# Nanobody substitutions against a DDE domain-containing protein

The target was a DDE domain-containing protein from unclassified Candidatus Bathyarchaeota.

Target sequence: MPCSHEAVRLWVKKLGQVTVNVEAKHRRMVAVDETKVKADEWCYVWAAMDVDTREPLAVWVSWQRNILHAEAFLRRVLETCTNKPVILVDEGPWYPEALQALGLGWVHRTFGERNRVERWFRP

Starting nanobody, numbered sequentially rather than by an antibody scheme: EVQLVESGGGLVQAGGSLRLSCVASGITIGGSSMAWYRQPPGNERDWVATIYRDQTYYADSVKGRFTVSRDNAKNTLYLQMNSLEPEDTATYYCWDGYNGIWGQGTLVTVSS

Structure prediction before any mutation:
């Protein structure tokens, strides 16, 4: 994967621009993911996408990858939803506790859903 | 074909108990995330409980009263519901997170 830190910074800026004014809608399923990136320092970029419409919903940047940041990010995602969607996640151990705290069900990204946030780094 | 069939719903008085079953066919349930949801009359479907590997998770409204479990030998997911309240009245659905499929639902009515 040809991914420089400048490419990551541009990708994060692009996501920030497109997620600024996302309208709340009924959403069936929302994919969430996070990745470790180097800008000036190492940090984590979290992103969410509506699986059906492919609309990017939110981006979040944090210094740590833990339950508290997962919960904060998911609350931001819920602001874009009129309902509680099913959340599509990978194996990160921070997700189940955060999802429980918000009353959200989830499915793991081990079947046909391949829209990983990381692919937005690629031209 | 993958199917989920719920059973065990019915009419029960407040304070009572029911055990719901969800029998899976066409899939082995032991390795997947499975859940119970419920849809109260006139409302959207709400998450109730999830079992994933050896961990269980519950909505705040049912914690301490409901227990999700599974029997891999019978390929069956269970929901034990104790101390039932009228607010628990809903159609209860089994959800298989791996295949993204729902069961047909089983109606639970809790009378006061």
């Amino acid at each position: 994967m040809p991914c420089s830190h400048e490419a990551v910074r541009l990708w994060v800026k692009k996501l920030g621009q497109v997620t600024v004014n996302v309208e709340a809608k009924h959403r069936r399923m929302v994919a969430v993911d996070e990745t470790k990136v180097k800008a000036d320092e190492w940090c984590y970029v979290w992103a969410a996408m509506d699986v059906d419409t492919r609309e990017p919903l939110a981006v979040w940047v944090s210094w740590q990858r833990n339950i508290l940041h997962a919960e904060a990010f998911l609350r931001r995602v819920l602001e874009t939803c009129t309902n509680k969607p099913v959340i599509l996640v990978d194996e990160g151990p921070w997700y189940p506790e955060a999802l429980q705290a918000l009353g959200l069900g989830w499915v793991h990204r081990t079947f046909g859903e391949r829209n990983r946030v990381e692919r937005w780094f690629r031209p | 074909e993958v199917q989920l069939v719920e059973s065990g719903g019915g009419l029960v008085q407040a304070g009572g108990s029911l055990r719901l079953s969800c029998v899976a066919s066409g899939i082995t349930i032991g390795g997947s995330s499975m859940a119970w949801y419920r849809q109260p009359p006139g409302n959207e479907r709400d998450w109730v409980a999830t079992i994933y590997r050896d961990q269980t998770y519950y909505a705040d409204s049912v914690k301490g009263r409901f227990t999700v479990s599974r029997d891999n030998a019978k390929n069956t997911l269970y929901l034990q519901m104790n101390s039932l309240e009228p607010e628990d009245t809903a159609t209860y659905y089994c959800w298989d997170g791996y295949n993204g499929i729902w069961g047909q639902g089983t109606l639970v009515t809790v009378s006061s």

All structures and binding changes were computed predictions, not measurements.

## Arg53Ala and Gly97Val

The first variant replaced the binder's CDR2 Arg53, salt-bridged to target Glu91, with alanine, and CDR3 Gly97, which grazed target Val107, with valine. It ranked lower than the starting design. No reliable pose emerged, and either the lost charge pair or crowding by valine could have been responsible.

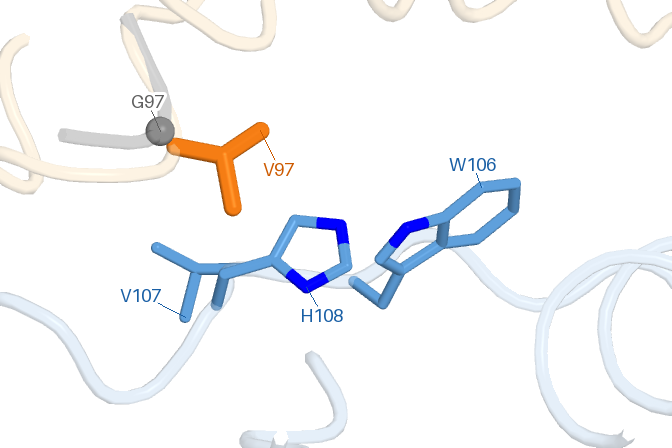
Gly97Val overlaid on the earlier pose, with the old residue gray, the new one orange and target Trp106, Val107 and His108 blue. Only one of the repeated predictions is pictured each time, with dashes for its possible hydrogen bonds; the text counts only contacts that most of the models share.

## Thr50Val

Binder Thr50, in CDR2, rested against Trp106 on a target strand and was changed to valine. Computed binding went down, and the complex could not be modelled with confidence. Valine has nearly threonine's shape but no hydroxyl, which suggested that polarity mattered here.

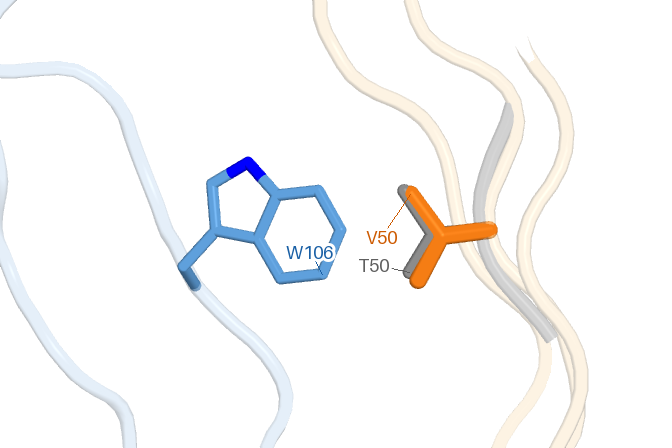
Thr50Val overlaid on the earlier pose beside target Trp106.

## Thr56Ser and Tyr98Arg

Serine replaced the binder's CDR2 Thr56, at the edge of target Gln100, while arginine replaced CDR3 Tyr98, which lay against target Thr110. The pair ranked lower, leaving the starting design as the incumbent. The pose was uncertain; losing the aromatic contact was a plausible cost, but neither substitution was tested alone.

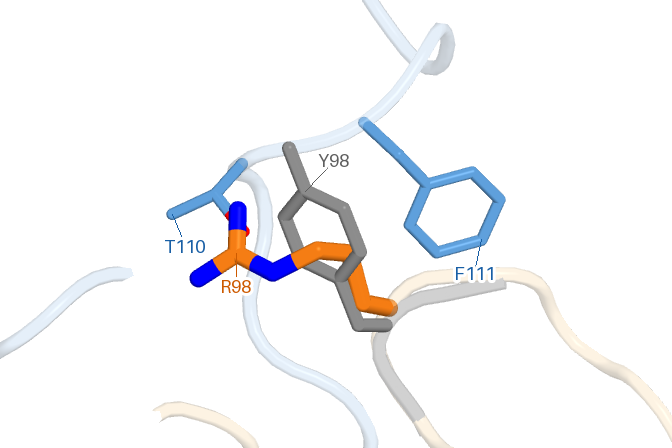
Tyr98Arg overlaid on the earlier pose near target Thr110 and Phe111.

## Thr50Asn and Tyr52His

In CDR2, Thr50, against target Trp106, became asparagine, and Tyr52, which hydrogen-bonded to target Glu91 and touched His108, became histidine. Computed binding went up, and this variant became the incumbent.

Asn50 kept the Trp106 contact and added a hydrogen bond to that residue's backbone. His52 stayed against His108 without the Glu91 bond, and binder Trp47 gained contact with Trp106. An amide probably suited the strand's polar backbone, although this variant could not separate the two substitutions.

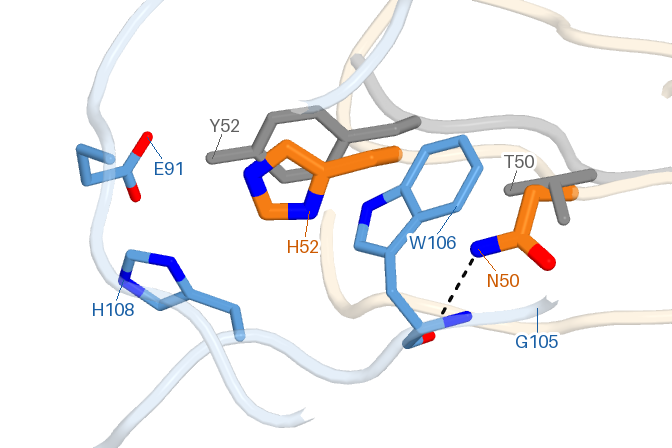
Thr50Asn and Tyr52His with target Glu91, Gly105, Trp106 and His108.

## Tyr57Pro

The binder's CDR2 Tyr57 lay across Pro96 and Gln100 of a target helix and Trp106 of the strand. With proline there, the variant ranked far lower and had no dependable pose. Proline probably lost the ring's broad contact and may also have distorted the backbone.

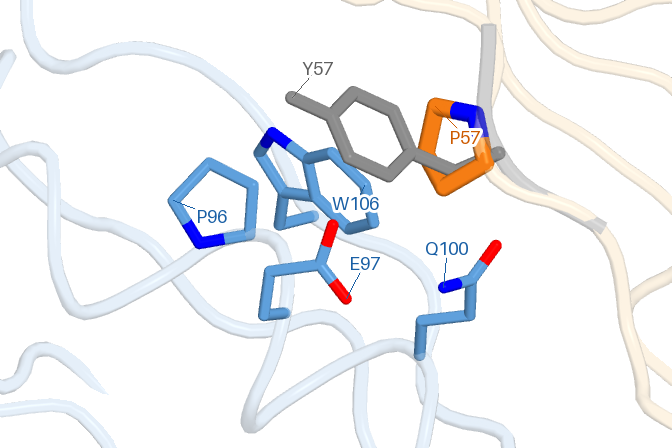
Tyr57Pro overlaid on the earlier pose with target Pro96, Glu97, Gln100 and Trp106.

## Asn50Thr

Binder Asn50, bonded to the backbone of target Trp106, reverted to threonine while His52 stayed. Computed binding fell sharply, with no trustworthy pose. This isolated Asn50 as important alongside His52, perhaps because threonine was too short to make the same bond.

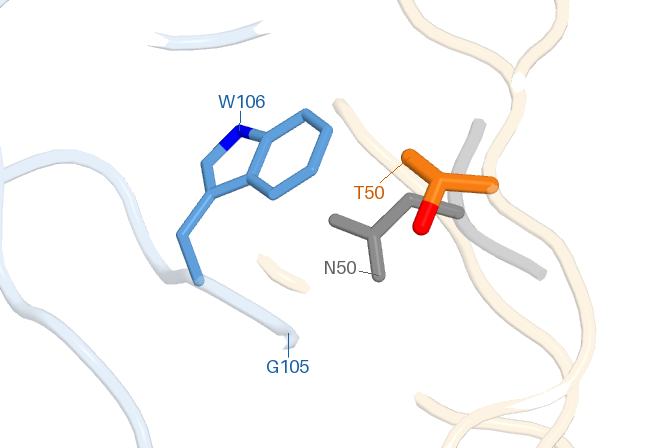
Asn50Thr beside target Gly105 and Trp106.

## Asn50Ile

Isoleucine next took the place of binder Asn50 against target Trp106. The variant ranked far below the incumbent and could not be placed reliably. A hydrocarbon side chain cannot hydrogen-bond to a backbone, which likely explained the loss.

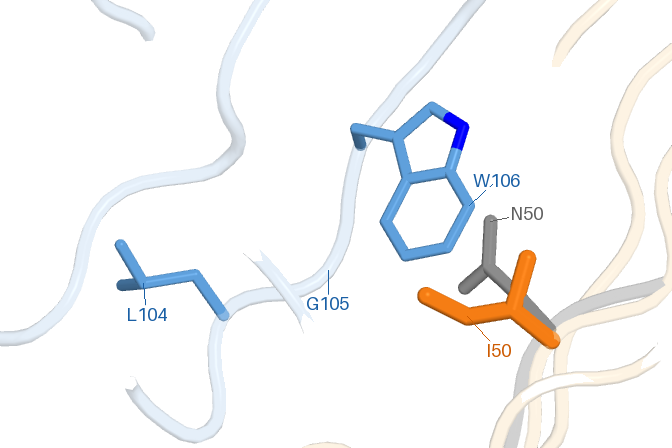
Asn50Ile overlaid on the earlier pose near target Leu104, Gly105 and Trp106.

## Ser33Ile and Tyr57Ile

Two binder residues became isoleucine: CDR1 Ser33, which brushed target His108, and Tyr57, which covered target Pro96, Gln100 and Trp106. Computed binding dropped steeply, and the new contacts were uncertain. Added bulk at 33, loss of the ring at 57, or both may have been to blame.

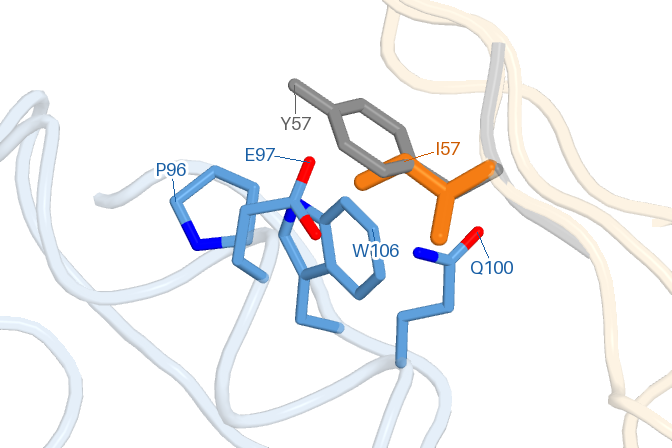
Tyr57Ile overlaid on the earlier pose with target Pro96, Glu97, Gln100 and Trp106.

## Gly97Leu

Binder Gly97, in marginal contact with target Val107, was changed to leucine. The result ranked much lower and lacked a convincing pose. As with the earlier valine, a side chain here may have kept CDR3 from approaching the target strand.

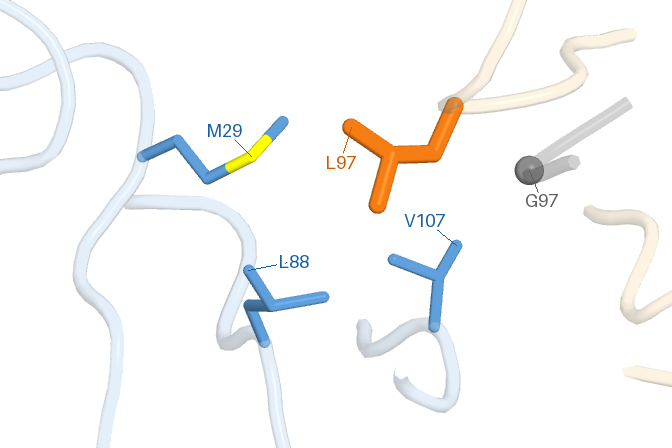
Gly97Leu among target Met29, Leu88 and Val107.

## Tyr57Phe

Phenylalanine removed only the hydroxyl from binder Tyr57, which sat on target Pro96, Gln100 and Trp106. Computed binding went down, though less than with proline. The ring kept the same partners, so the contacts did not explain the preference for the hydroxyl.

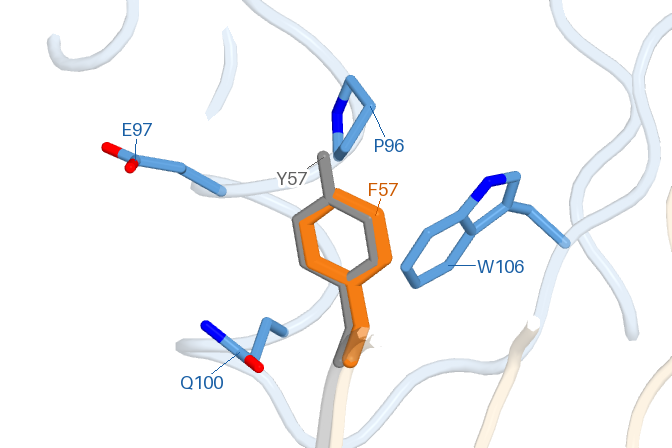
Tyr57Phe against target Pro96, Glu97, Gln100 and Trp106.

## Asn50Met

Methionine was tried in place of binder Asn50, the partner of target Trp106 and its backbone. This ranked far lower, with no credible pose. A flexible, unbranched hydrophobe apparently could not stand in for the amide either.

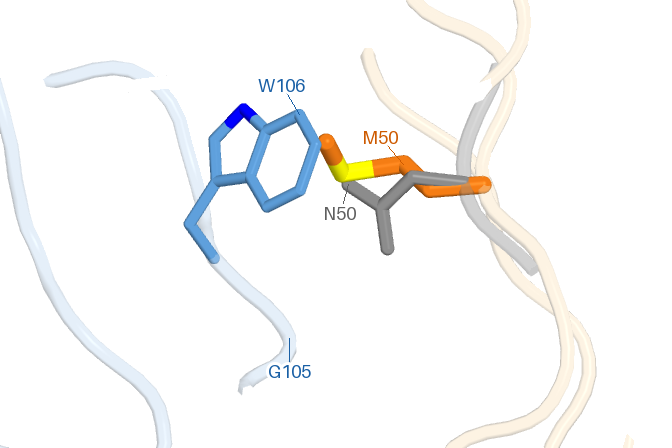
Asn50Met overlaid on the earlier pose beside target Gly105 and Trp106.

## Tyr58Gln

The binder's CDR2 Tyr58, whose backbone hydrogen-bonded to target Gln100, became glutamine. The variant ranked higher, and Gln58 was carried forward. The backbone bond persisted, while binder Tyr98 lost contact with target Thr110. That bond needed no particular side chain, which may explain why glutamine was tolerated, but the contacts did not account for the gain.

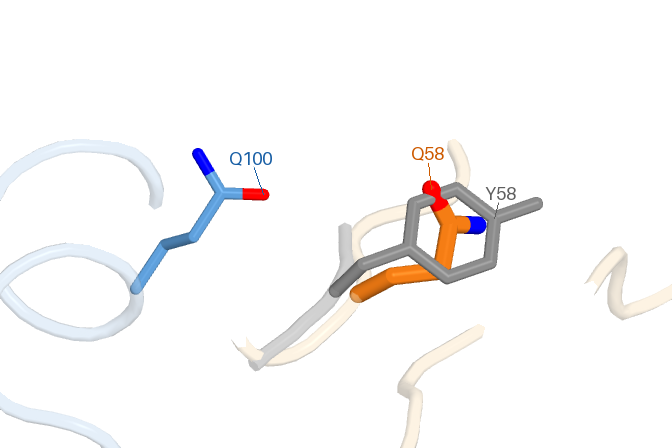
Tyr58Gln beside target Gln100.

## Tyr57Arg and Tyr98Phe

Arginine replaced binder Tyr57, on target Pro96, Gln100 and Trp106, and phenylalanine replaced binder Tyr98, by then against target Phe111. A large fall in computed binding followed, without a reliable pose. Earlier results made the loss of Tyr57 the likelier cause, though a cost from Phe98 could not be excluded.

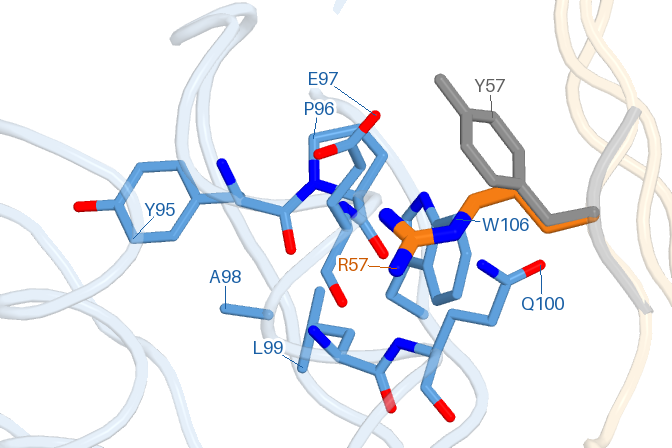
Tyr57Arg overlaid on the earlier pose with target residues including Pro96, Glu97, Gln100 and Trp106.

## Tyr57Val

Binder Tyr57, bridging the target helix and Trp106, was shortened to valine. The variant ranked much lower, and its placement was uncertain. A small branched side chain probably could not span the surface that the ring had covered.

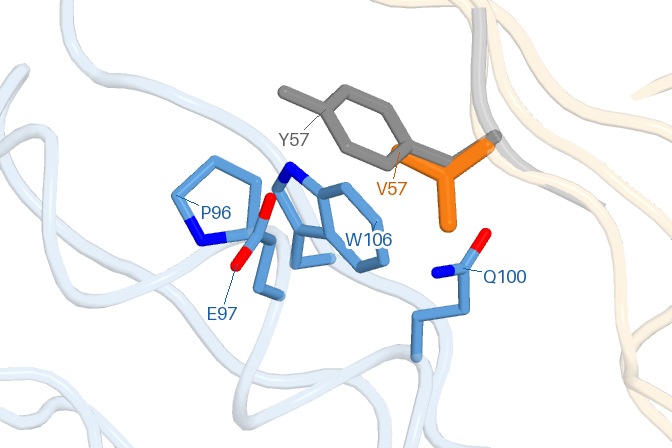
Tyr57Val overlaid on the earlier pose with target Pro96, Glu97, Gln100 and Trp106.

## Trp95Val

In the binder's CDR3, Trp95 pressed against target strand residues Val86 and Val107 and was replaced by valine. Computed binding rose, making this the incumbent.

Val95 only skimmed Val107, while binder framework Tyr37 gained contact with Val86. Binder Ser33 lost its contact with Val107 and its hydrogen bond to the backbone of target His108. Removing the bulky indole may have let the surfaces settle together in a way that outweighed those losses.

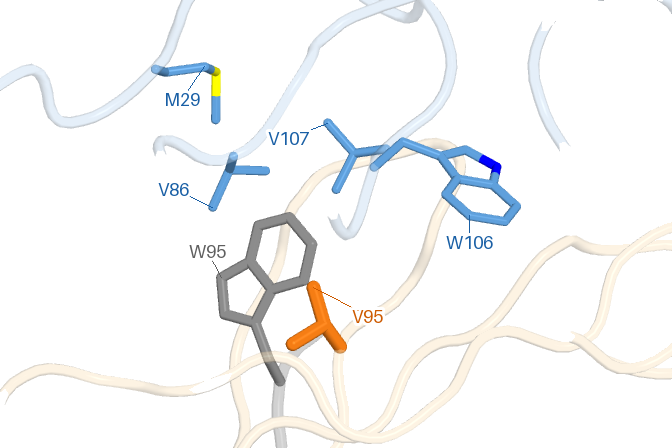
Trp95Val with target Met29, Val86, Trp106 and Val107.

## Asn50Thr with Gln58 and Val95 in place

Threonine again replaced binder Asn50, which still bonded to the backbone of target Trp106. It ranked far lower and gave no dependable pose. The intervening substitutions had apparently not eased the need for the amide.

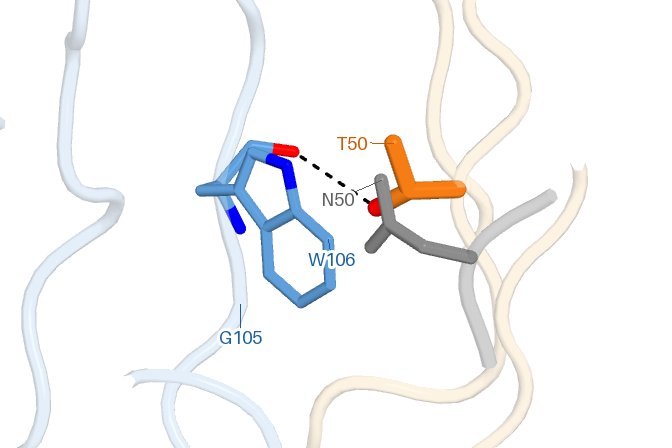
Asn50Thr next to target Gly105 and Trp106.

## Thr56Ile

Binder Thr56, scarcely in contact with target Gln100, became isoleucine. Computed binding went up, and Ile56 joined the incumbent. Its contact with Gln100 was just as marginal, so the interface offered no explanation; an effect on CDR2 conformation was one possibility.

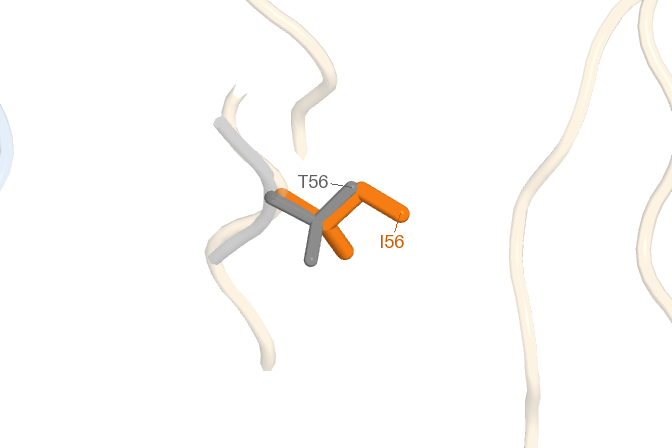
Thr56Ile, with no target residue close enough to be drawn.

## Asn50Ile with Ile56, Gln58 and Val95 in place

Binder Asn50, still touching target Trp106 and bonded to its backbone, was again exchanged for isoleucine. Computed binding went far down, and the incumbent stood. No pose was reliable, but loss of the hydrogen bond remained the likely reason.

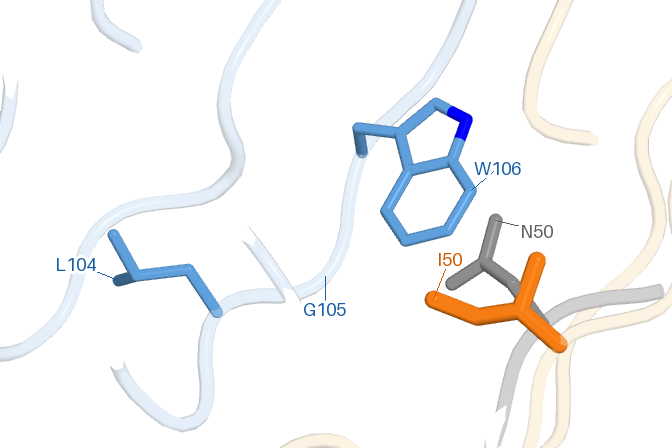
Asn50Ile overlaid on the earlier pose with target Leu104, Gly105 and Trp106.

## The resulting design

The best design carried Thr50Asn, Tyr52His, Thr56Ile, Tyr58Gln and Trp95Val. It ranked far higher than the start, and its interface was predicted with moderate confidence.

Final sequence: EVQLVESGGGLVQAGGSLRLSCVASGITIGGSSMAWYRQPPGNERDWVANIHRDQIYQADSVKGRFTVSRDNAKNTLYLQMNSLEPEDTATYYCVDGYNGIWGQGTLVTVSS

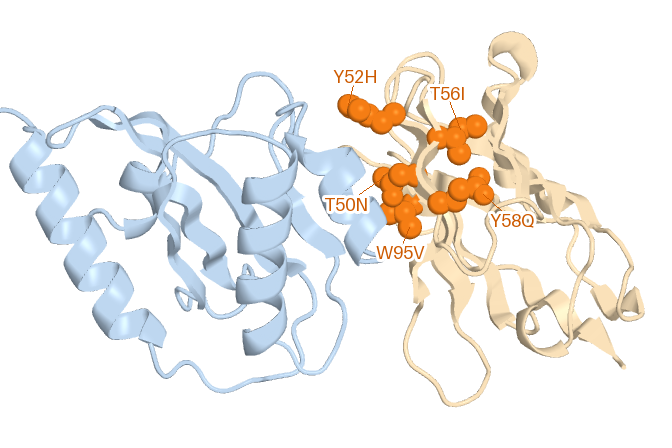
The final complex, with the target pale blue, the binder pale orange and the substituted side chains as orange spheres.

The predictions favored a binder built around target Trp106, with asparagine at binder position 50 to bond to the strand backbone and tyrosine at 57 to reach from Trp106 to the helix. Binder framework residues extended the interface: Trp47 lay on target Gln100 and Gly103 to Gly105, Tyr37 met target Val86, and Glu44 hydrogen-bonded to target His26.

Target Glu91 and His108 formed a second, more polar patch. In the final model, binder His52 hydrogen-bonded to both, Arg53 formed a salt bridge with Glu91, Tyr98 bonded to Glu91 while leaning on His108, and Gly97 paired backbone to backbone with His108. The individual contributions of His52, Arg53 and Tyr98 were not isolated.

For less clear reasons, the predictions also preferred valine to tryptophan at binder position 95, isoleucine to threonine at 56 and glutamine to tyrosine at 58. They disfavored threonine or hydrophobic side chains at 50, bulk at 97, and every replacement tried for Tyr57, especially those without an aromatic ring.